# Minibinder edits against a Patescibacteria dihydrofolate reductase

The target is dihydrofolate reductase from the Patescibacteria group.

Target sequence: MKLVSLPCSLAHLTKSSNIGSVKQGKFLNNTKRKEVIMHSISIITAMTNDKRVIGNKGEMPWGRMLRDLEYFKKLTMGFPVVVGYNTLVSISEMSRRSTNLLPGRTLCVLTRDQNKLTRFTDCIWLPDVMSVINLSQRIRVFIAGGENVYRQFIDLPEVRTIYMTRIIANYHGDTFFPNYSADDWLTIQRENHAVSEKNKHPLIFETLIRRK

Starting binder: MEKELKKVIKEMKKESKENMKIIKKSGGKNPKDSLDLKFAYVIFQQFIRRLLYKFNEQGKKISDEEVIKELSKDFPESIVKKYLKQGRKDLKE

Backbone model:
């Protein structure tokens, strides 16, 4: 089944909700642009609302929900997406392909072992967190899981945004999105979606920004 | 439409100034020659993907010939054509 960390749209949320009070944080001080071009790493994830389940035995327990997949595509289109190896394999198995796994996005794989990527010929190998940070200074980068990769990034100051899909359902799982503190993260947008033909569970798309 | 395309390309080029320099200096060298060049090509490919996606979401059809004309002012034409072709394929999926 699918990568458990596929998720959310910022462009819609920043346009459609009361973000106006937060937009003042977007100042354009020309004398400081180089110093604040340390561009955001964004985390993007989908999890159960109650226990933060993102997966079970390498699959999403809730299956495919087109509304979430469309949201993920809209947010990430034209940007690099970073995953761990297990997540890469899950995407490959679900699509039954080893190339062009996320059309329109460059898939980057964070792993210490380049040799795992032999059959994934169009992925970009990133050996460590520093290489992801270096890329993010030149283009926005999305972190799309799995659990171990989320843990490596969630406390880094370079990670400024989380796009979170909350799935209003209860599922057993063996992988989870990390705990995070409301002292560190402010929800600035929320978009509710009732059950529909595109999602068998209610969904909430949230955008969180780092408070500091 | 041509005016809107040129405006969007101009704005997006501001974000990519350093990458444009790296690609120009390379003279079309193989990306495997340096990590810096590899990233520059990735970023340029993503630039074209975002450009195409932006107009597609608006239901606006833009000319490949005009995109090639505007981007070839700053990037090797062969690379522009390659990534434009891939970007069109990506939109169909």
């Amino acid at each position: 089944m699918k990568l458990v960390s596929l998720p959310c749209s910022l462009a819609h949320l920043t346009k459609s909700s009361n973000i106006g009070s937060v937009k003042q944080g977007k100042f354009l001080n020309n004398t400081k642009r180089k110093e604040v071009i340390m561009h955001s790493i964004s985390i993007i994830t989908a999890m159960t609302n109650d226990k933060r389940v993102i997966g079970n035995k390498g699959e999403m327990p809730w299956g495919r929900m087109l509304r979430d997949l469309e949201y993920f595509k809209k947010l990430t289109m034209g940007f690099p997406v970073v995953v761990g190896y297990n997540t890469l394999v899950s995407i490959s198995e679900m699509s039954r392909r080893s190339t062009n796994l996320l059309p329109g996005r460059t898939l980057c794989v964070l792993t210490r072992d380049q040799n795992k990527l032999t059959r994934f010929t169009d992925c970009i190998w990133l050996p460590d967190v520093m290489s992801v940070i270096n890329l993010s200074q030149r283009i926005r980068v999305f972190i799309a899981g799995g659990e171990n990769v989320y843990r490596q990034f969630i406390d880094l100051p370079e990670v400024r945004t989380i796009y979170m899909t909350r799935i209003i359902a209860n599922y057993h799982g063996d992988t989870f999105f990390p705990n995070y503190s409301a002292d560190d993260w402010l929800t600035i947008q929320r978009e509710n979606h009732a059950v529909s033909e595109k999602n068998k569970h209610p969904l909430i798309f949230e955008t969180l920004i780092r408070r500091k | 439409m041509e005016k809107e395309l040129k405006k969007v390309i101009k704005e997006m080029k501001k974000e990519s100034k350093e990458n444009m320099k790296i690609i120009k200096k390379s003279g079309g060298k193989n990306p495997k020659d340096s990590l810096d060049l590899k990233f520059a090509y990735v970023i340029f490919q993503q630039f074209i993907r975002r450009l195409l996606y932006k107009f597609n979401e608006q239901g606006k059809k833009i000319s490949d010939e005009e995109v090639i004309k505007e981007l070839s002012k700053d990037f090797p034409e062969s690379i522009v054509k390659k990534y434009l072709k891939q970007g069109r394929k990506d939109l169909k999926e």

All structures and effects on binding described here are inferred by computation, not observed in experiments.

## Helices 1 and 2, facing the target's R138 and G78

The first candidate changes I to E at position 43, in the binder's helix 2, and predicted affinity rises. I43 lies against the target's R138 and I139, while E43 keeps only the I139 contact. The binder's N19 now rests against R138, and its D36 loses a backbone hydrogen bond to that arginine. An acid may suit this positively charged neighbourhood, but E43 shows no salt bridge, so the contacts do not settle the cause. This candidate becomes the baseline.

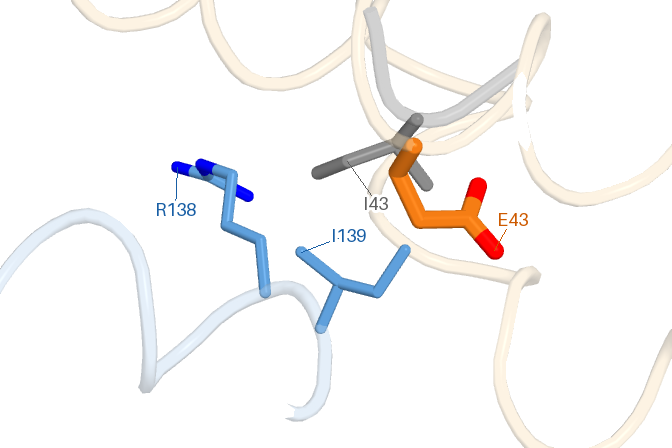
I to E at position 43 beside the target's R138 and I139, with the old side chain gray, the new one orange and target residues blue. These views use one predicted model apiece and draw its polar contacts as dashes; the text follows the consensus of the predictions, so the two can differ.

With R to F at position 50, further along helix 2, predicted affinity falls sharply. R50 hydrogen bonds to the backbone of the target's G78 and lies against G78 and F79. The edited binder cannot be placed reliably on the target. A phenyl ring has no hydrogen bond donor, which may be the problem. R50 stays.

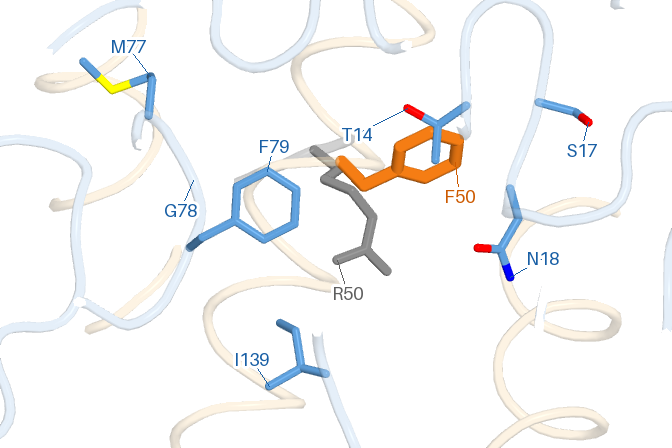
R to F at position 50, near the target's M77, G78, F79 and I139.

Changing I to V at position 22, in helix 1, is predicted to be tolerated. Both side chains only graze the target's R138, so removing a carbon presumably costs little. The baseline keeps I22.

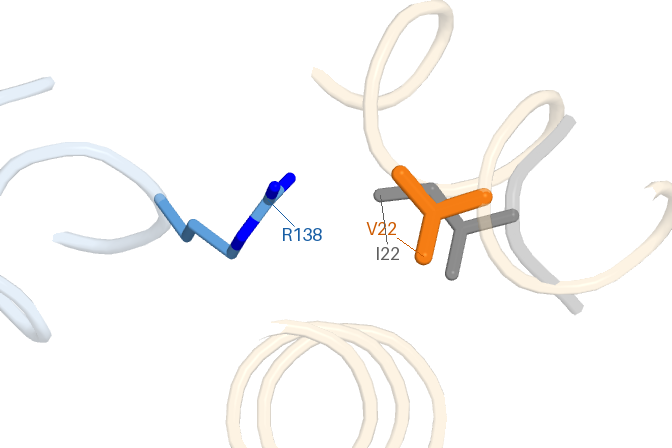
I to V at position 22, with the target's R138.

Next comes Q to M at position 46, in helix 2, and predicted affinity is lower. Q46 hydrogen bonds to the target's T106 and to the backbone of its G78, F79 and G104. Methionine occupies much the same space, touching G78, F79, R105, T106 and I139, but makes none of those bonds. Elsewhere, the binder's D90 gains a bond to the G104 backbone, while its N19 loses one to the target's R138 and its K38 leaves the target's I124. The likely lesson is that a site lined with backbone polar groups needs a polar partner as well as a good fit. Q46 is retained.

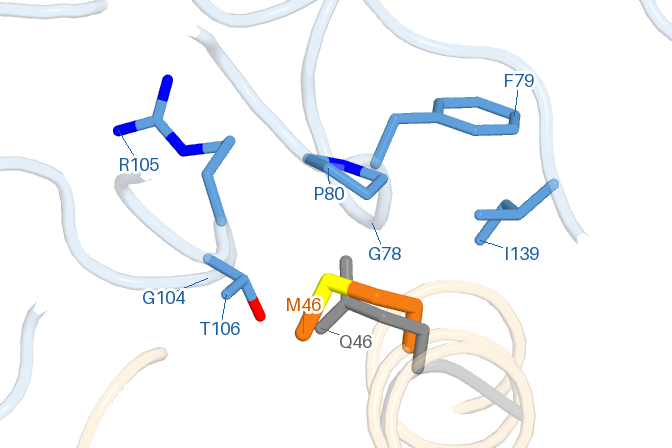
Q to M at position 46, among the target's G78, F79, G104, R105, T106 and I139.

Pairing F to L at position 39 with R to F at position 50 is predicted to be very damaging. In the baseline, the binder's F39, also in helix 2, touches the target's L126, N134, L135 and R138, while R50 bonds to the G78 backbone. The pair gives no dependable model of the complex. The edit at 50 does that by itself, so we learn little about leucine at 39. Neither edit is kept.

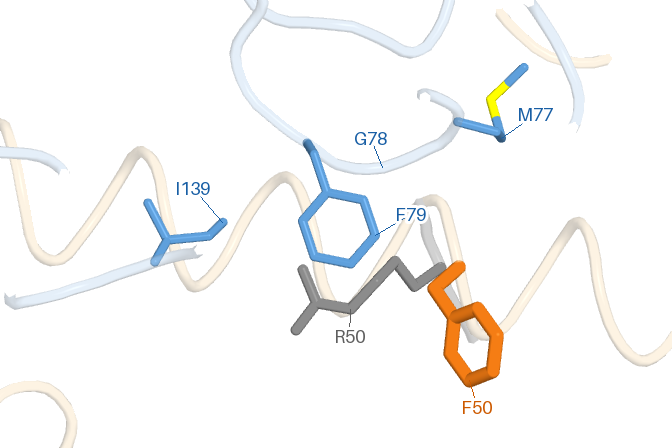
R to F at position 50, with the candidate laid onto the earlier design's pose near the target's M77, G78, F79 and I139.

For R to N at position 50, predicted affinity is again far lower, and the binding geometry is unresolved. Asparagine can donate hydrogen bonds, but it is short and neutral. Together with the phenylalanine result, this suggests that the contact with the target's G78 and F79 depends on arginine's reach, its charged tip, or both. The baseline stands.

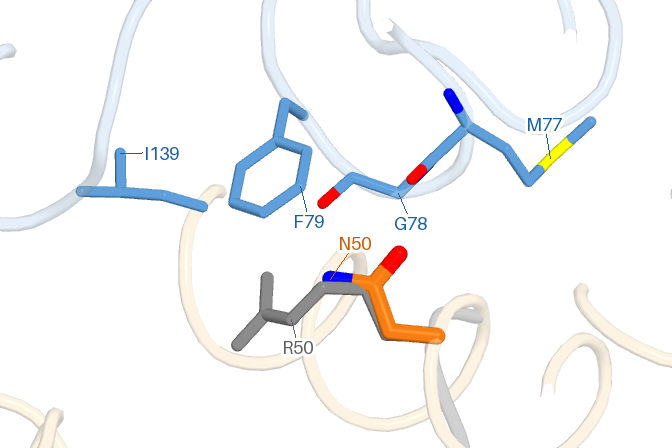
R to N at position 50, with the candidate laid onto the earlier design's pose beside the target's M77, G78, F79 and I139.

## Helices 2 and 4, facing the target's M77 and T106

The edit R to V at position 49, in helix 2, is predicted to be advantageous. R49 touches only the target's G104, whereas valine sits against M77, G78 and G104. The binder's L91 also comes into contact with M77, its Q45 bonds to the target's T106, and its D90 bonds to the G104 backbone. A compact nonpolar group probably fits this methionine and glycine surface better than a long charged one. Note that the neighbouring arginines at 49 and 50 respond very differently to replacement. V49 joins the baseline.

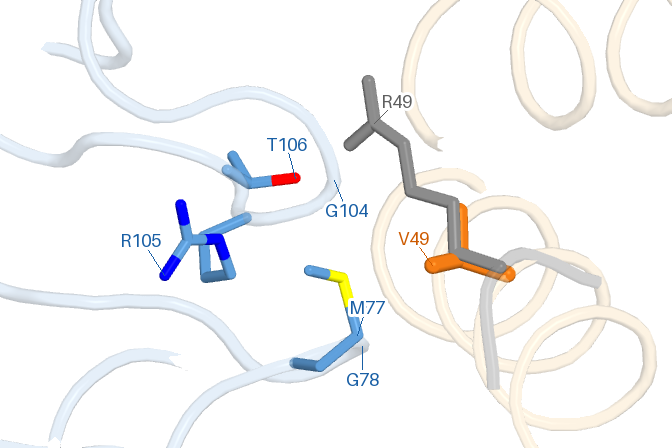
R to V at position 49, near the target's M77, G78, G104, R105 and T106.

The next candidate combines F to V at position 39 with V to L at position 42, both in helix 2, and predicted affinity is higher. The binder shifts on the target. V39 gives up the ring's contacts with the target's L126, N134 and L135, keeping only R138, while L42 adds the target's L6 to the T106 contact that valine makes.

In the new position, the binder's L35 meets the target's L13, Y53 meets the target's K74, and D36 regains its backbone bond to R138. The binder's K38 contact with I124 disappears, as do the bonds just gained by Q45 and D90. Moving bulk along the helix may let it seat better, but neither edit is tested alone, so the credit is shared. Both are carried forward.

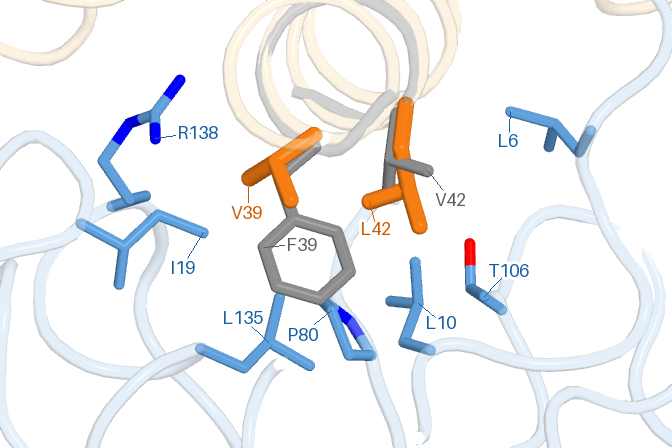
F to V at position 39 and V to L at position 42, with the old binder laid onto the new pose near the target's L6, T106, L135 and R138.

Swapping L to I at position 91, in helix 4, leaves predicted affinity about level. Either isomer rests against the target's M77, so the branching seems to matter little. The binder's K82 picks up a contact with the target's V4, without a clear benefit. L91 remains.

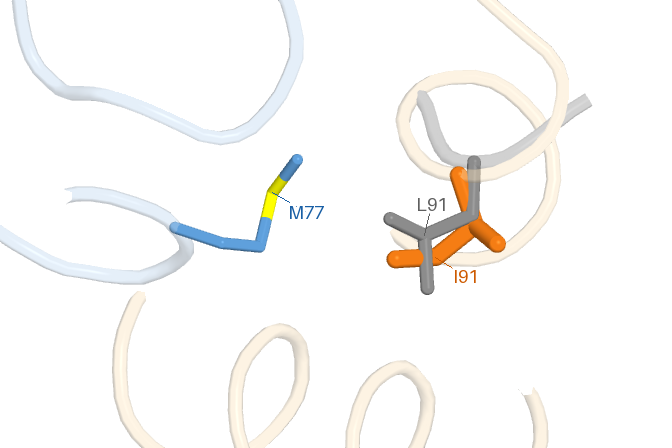
L to I at position 91, beside the target's M77.

## The N-terminal end of helix 2

With K to L at position 38, predicted affinity falls a long way. The binder's K38 has no consistent target contact in this baseline, yet the leucine version has no trustworthy docked structure. The contacts do not explain this, and the edit is dropped.

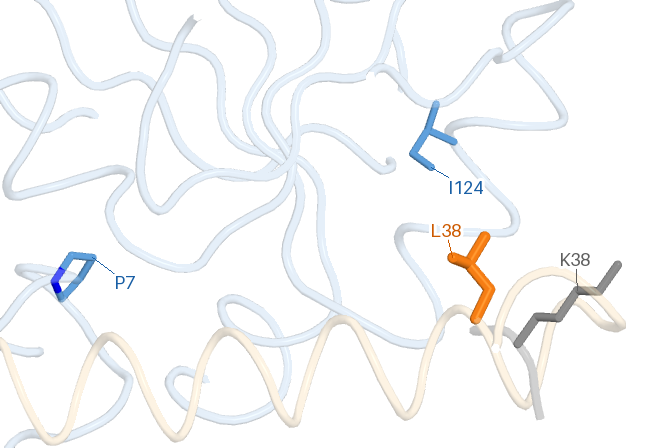
K to L at position 38, with the target's P7 and I124.

Changing A to D at position 40 is predicted to be strongly damaging. The alanine just brushes the target's R138, and the aspartate forms a salt bridge with it. However, the binder shifts: its L35 leaves the target's L13, and its Q46 loses contact with the target's F79 and a bond to the T106 backbone. The new charge pair seems to come at the expense of more valuable interactions. A40 is kept.

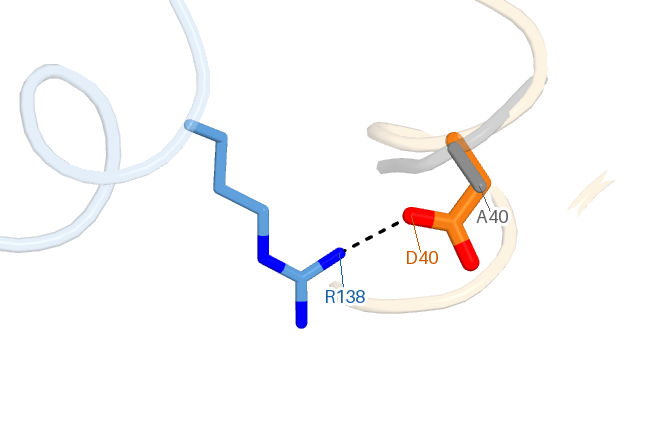
A to D at position 40, next to the target's R138.

## The loop before helix 2, helix 4 and the G78 patch

The loop edit P to Y at position 31 is predicted to be tolerated. Neither residue holds a contact with the target, so the aromatic ring apparently finds nothing to engage. The baseline keeps its proline.

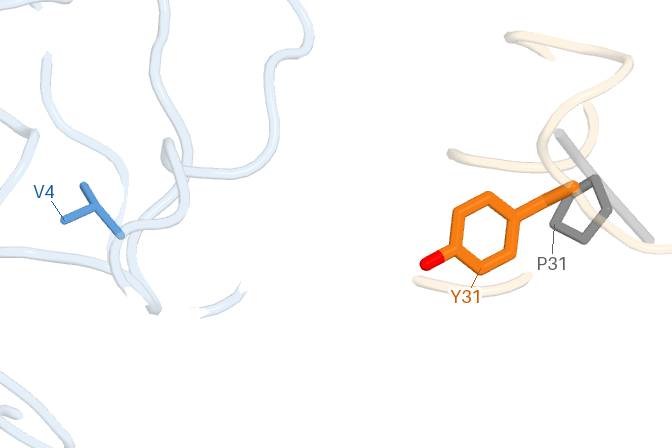
P to Y at position 31, with the target's V4.

For I to V at position 79, in the binder's helix 4, predicted affinity is essentially unchanged. This conservative edit lies outside the persistent contacts both before and after, and it is not adopted.

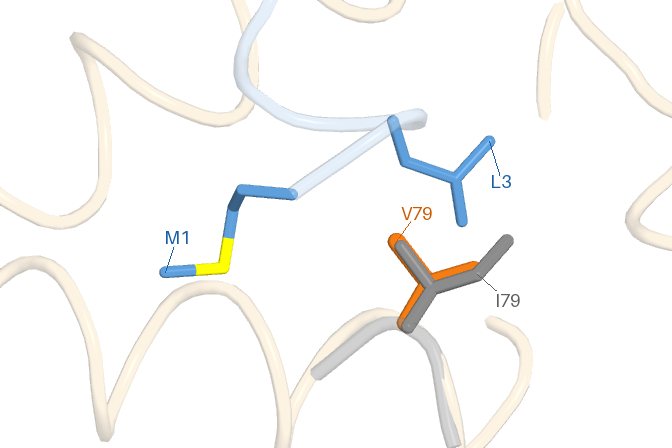
I to V at position 79, with the target's M1 and L3.

Back in the loop, N to D at position 30 is predicted to be neutral. Neither the amide nor the acid engages the target consistently. The binder's K38 gains a contact with the target's P7, to no evident effect, and N30 stays.

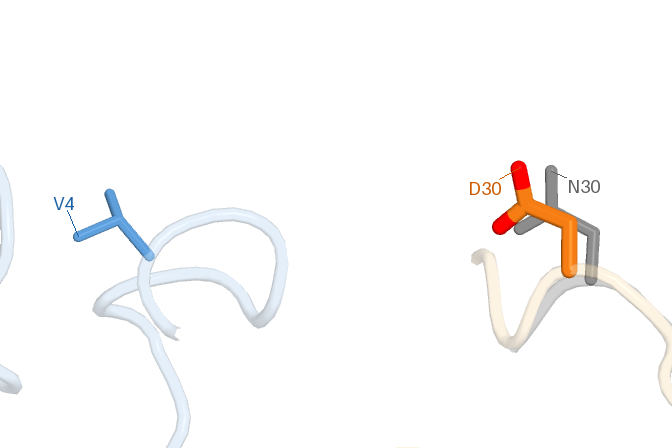
N to D at position 30, with the target's V4.

When R to N at position 50 is tried on the current baseline, predicted affinity falls steeply once more. R50 still bonds to the target's G78 backbone and lies along G78 and F79, and with asparagine no convincing complex emerges. The edits kept at 39, 42 and 49 apparently do not relieve the dependence on this arginine, which is retained.

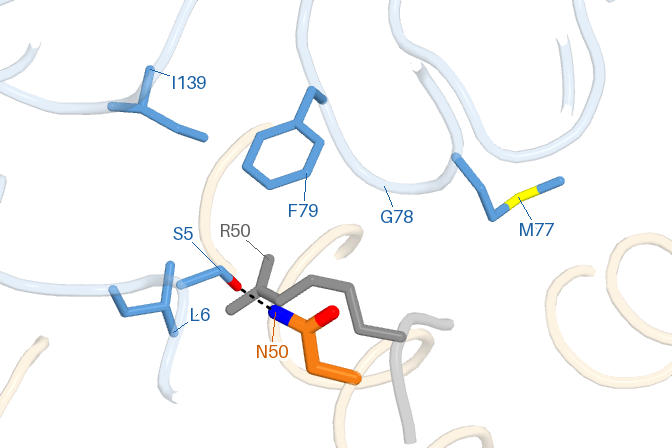
R to N at position 50, near the target's L6, M77, G78, F79 and I139.

Combining P to L at position 31 with L to M at position 91 makes predicted affinity much lower. The baseline's P31 has no regular target partner and its L91 touches the target's M77, but the edited binder's placement is too uncertain to read contacts from. Each position accepts a different replacement on its own, so the cause could be either new residue or the combination. Both edits are discarded.

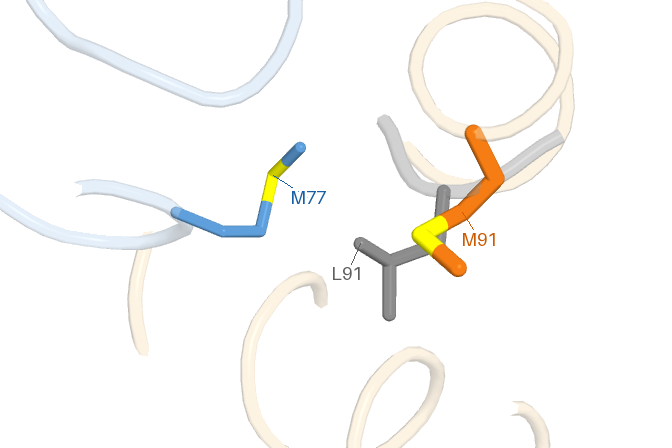
L to M at position 91, beside the target's M77.

With K to Y at position 82, in helix 4, predicted affinity holds steady. The lysine has no lasting target contact, whereas tyrosine reaches the target's V4, and the binder's L42 also gains the target's I139. These additions apparently contribute too little to matter, so K82 stays.

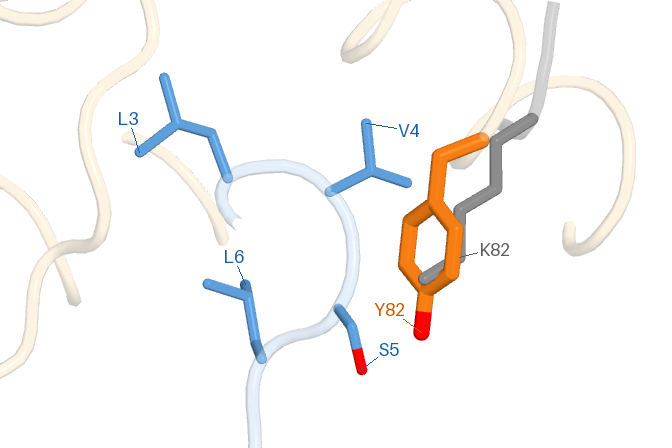
K to Y at position 82, near the target's L3, V4, S5 and L6.

The edit D to S at position 90, also in helix 4, is predicted to be tolerated. D90 rests against the target's P103 and G104, while serine instead hydrogen bonds to N100 and the G104 backbone. The binder's E18 gains a bond to the target's S21, and its Y53 loses the target's K74. Gains and losses may cancel, particularly as exposed hydrogen bonds compete with water. The baseline is unchanged.

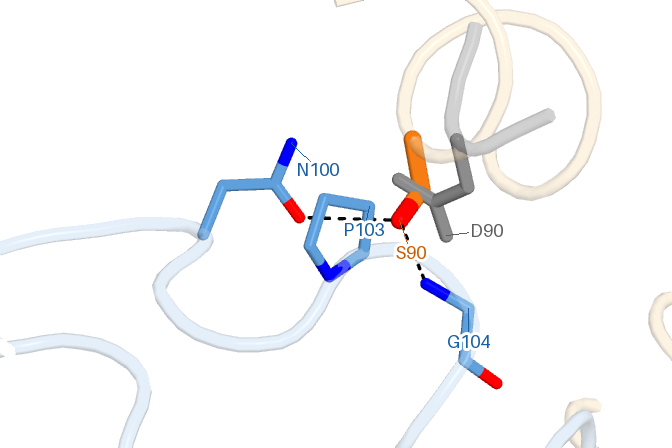
D to S at position 90, with the target's N100, P103 and G104.

## The interface as a whole

The best design carries F to V at position 39, V to L at position 42, I to E at position 43 and R to V at position 49. Its predicted affinity is far higher than the starting binder's, and its interface is modelled with confidence.

Final binder: MEKELKKVIKEMKKESKENMKIIKKSGGKNPKDSLDLKVAYLEFQQFIVRLLYKFNEQGKKISDEEVIKELSKDFPESIVKKYLKQGRKDLKE

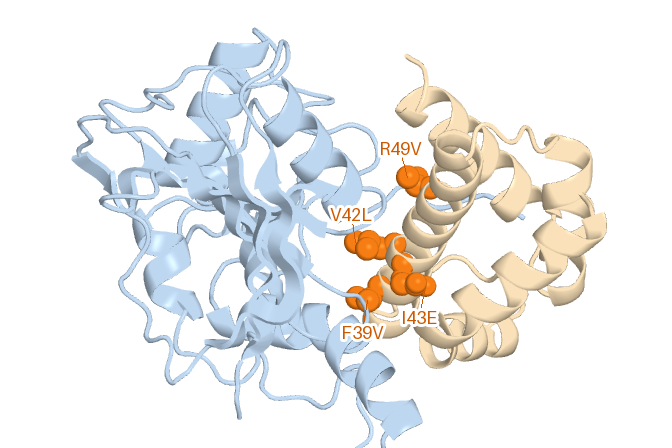
The final complex, with the target pale blue, the binder pale orange and the side chains that differ from the start as orange spheres.

The predictions favor an interface carried by helix 2, with polar side chains that reach the target's backbone. The binder needs glutamine's amide at 46 for the target's F79, G104 and T106, and arginine's long, charged side chain at 50 for G78. Beside these, a small nonpolar residue at 49 suits the target's M77 and nearby glycines, with leucine or isoleucine at 91 also covering M77.

Toward the target's R138, the predictions favor glutamate over isoleucine at binder position 43, and valine at 39 paired with leucine at 42. The binder's N19 and D36 bond to R138 in the model, while L35 and Y53 add nonpolar contacts at opposite ends of helix 2, though none of these is tested directly.

The edits to avoid are phenylalanine or asparagine at 50, methionine at 46, leucine at 38, aspartate at 40, and leucine at 31 together with methionine at 91. Extra peripheral contacts bring little predicted benefit, and even a new salt bridge is disfavored when it comes with a loss of contacts around the binder's Q46.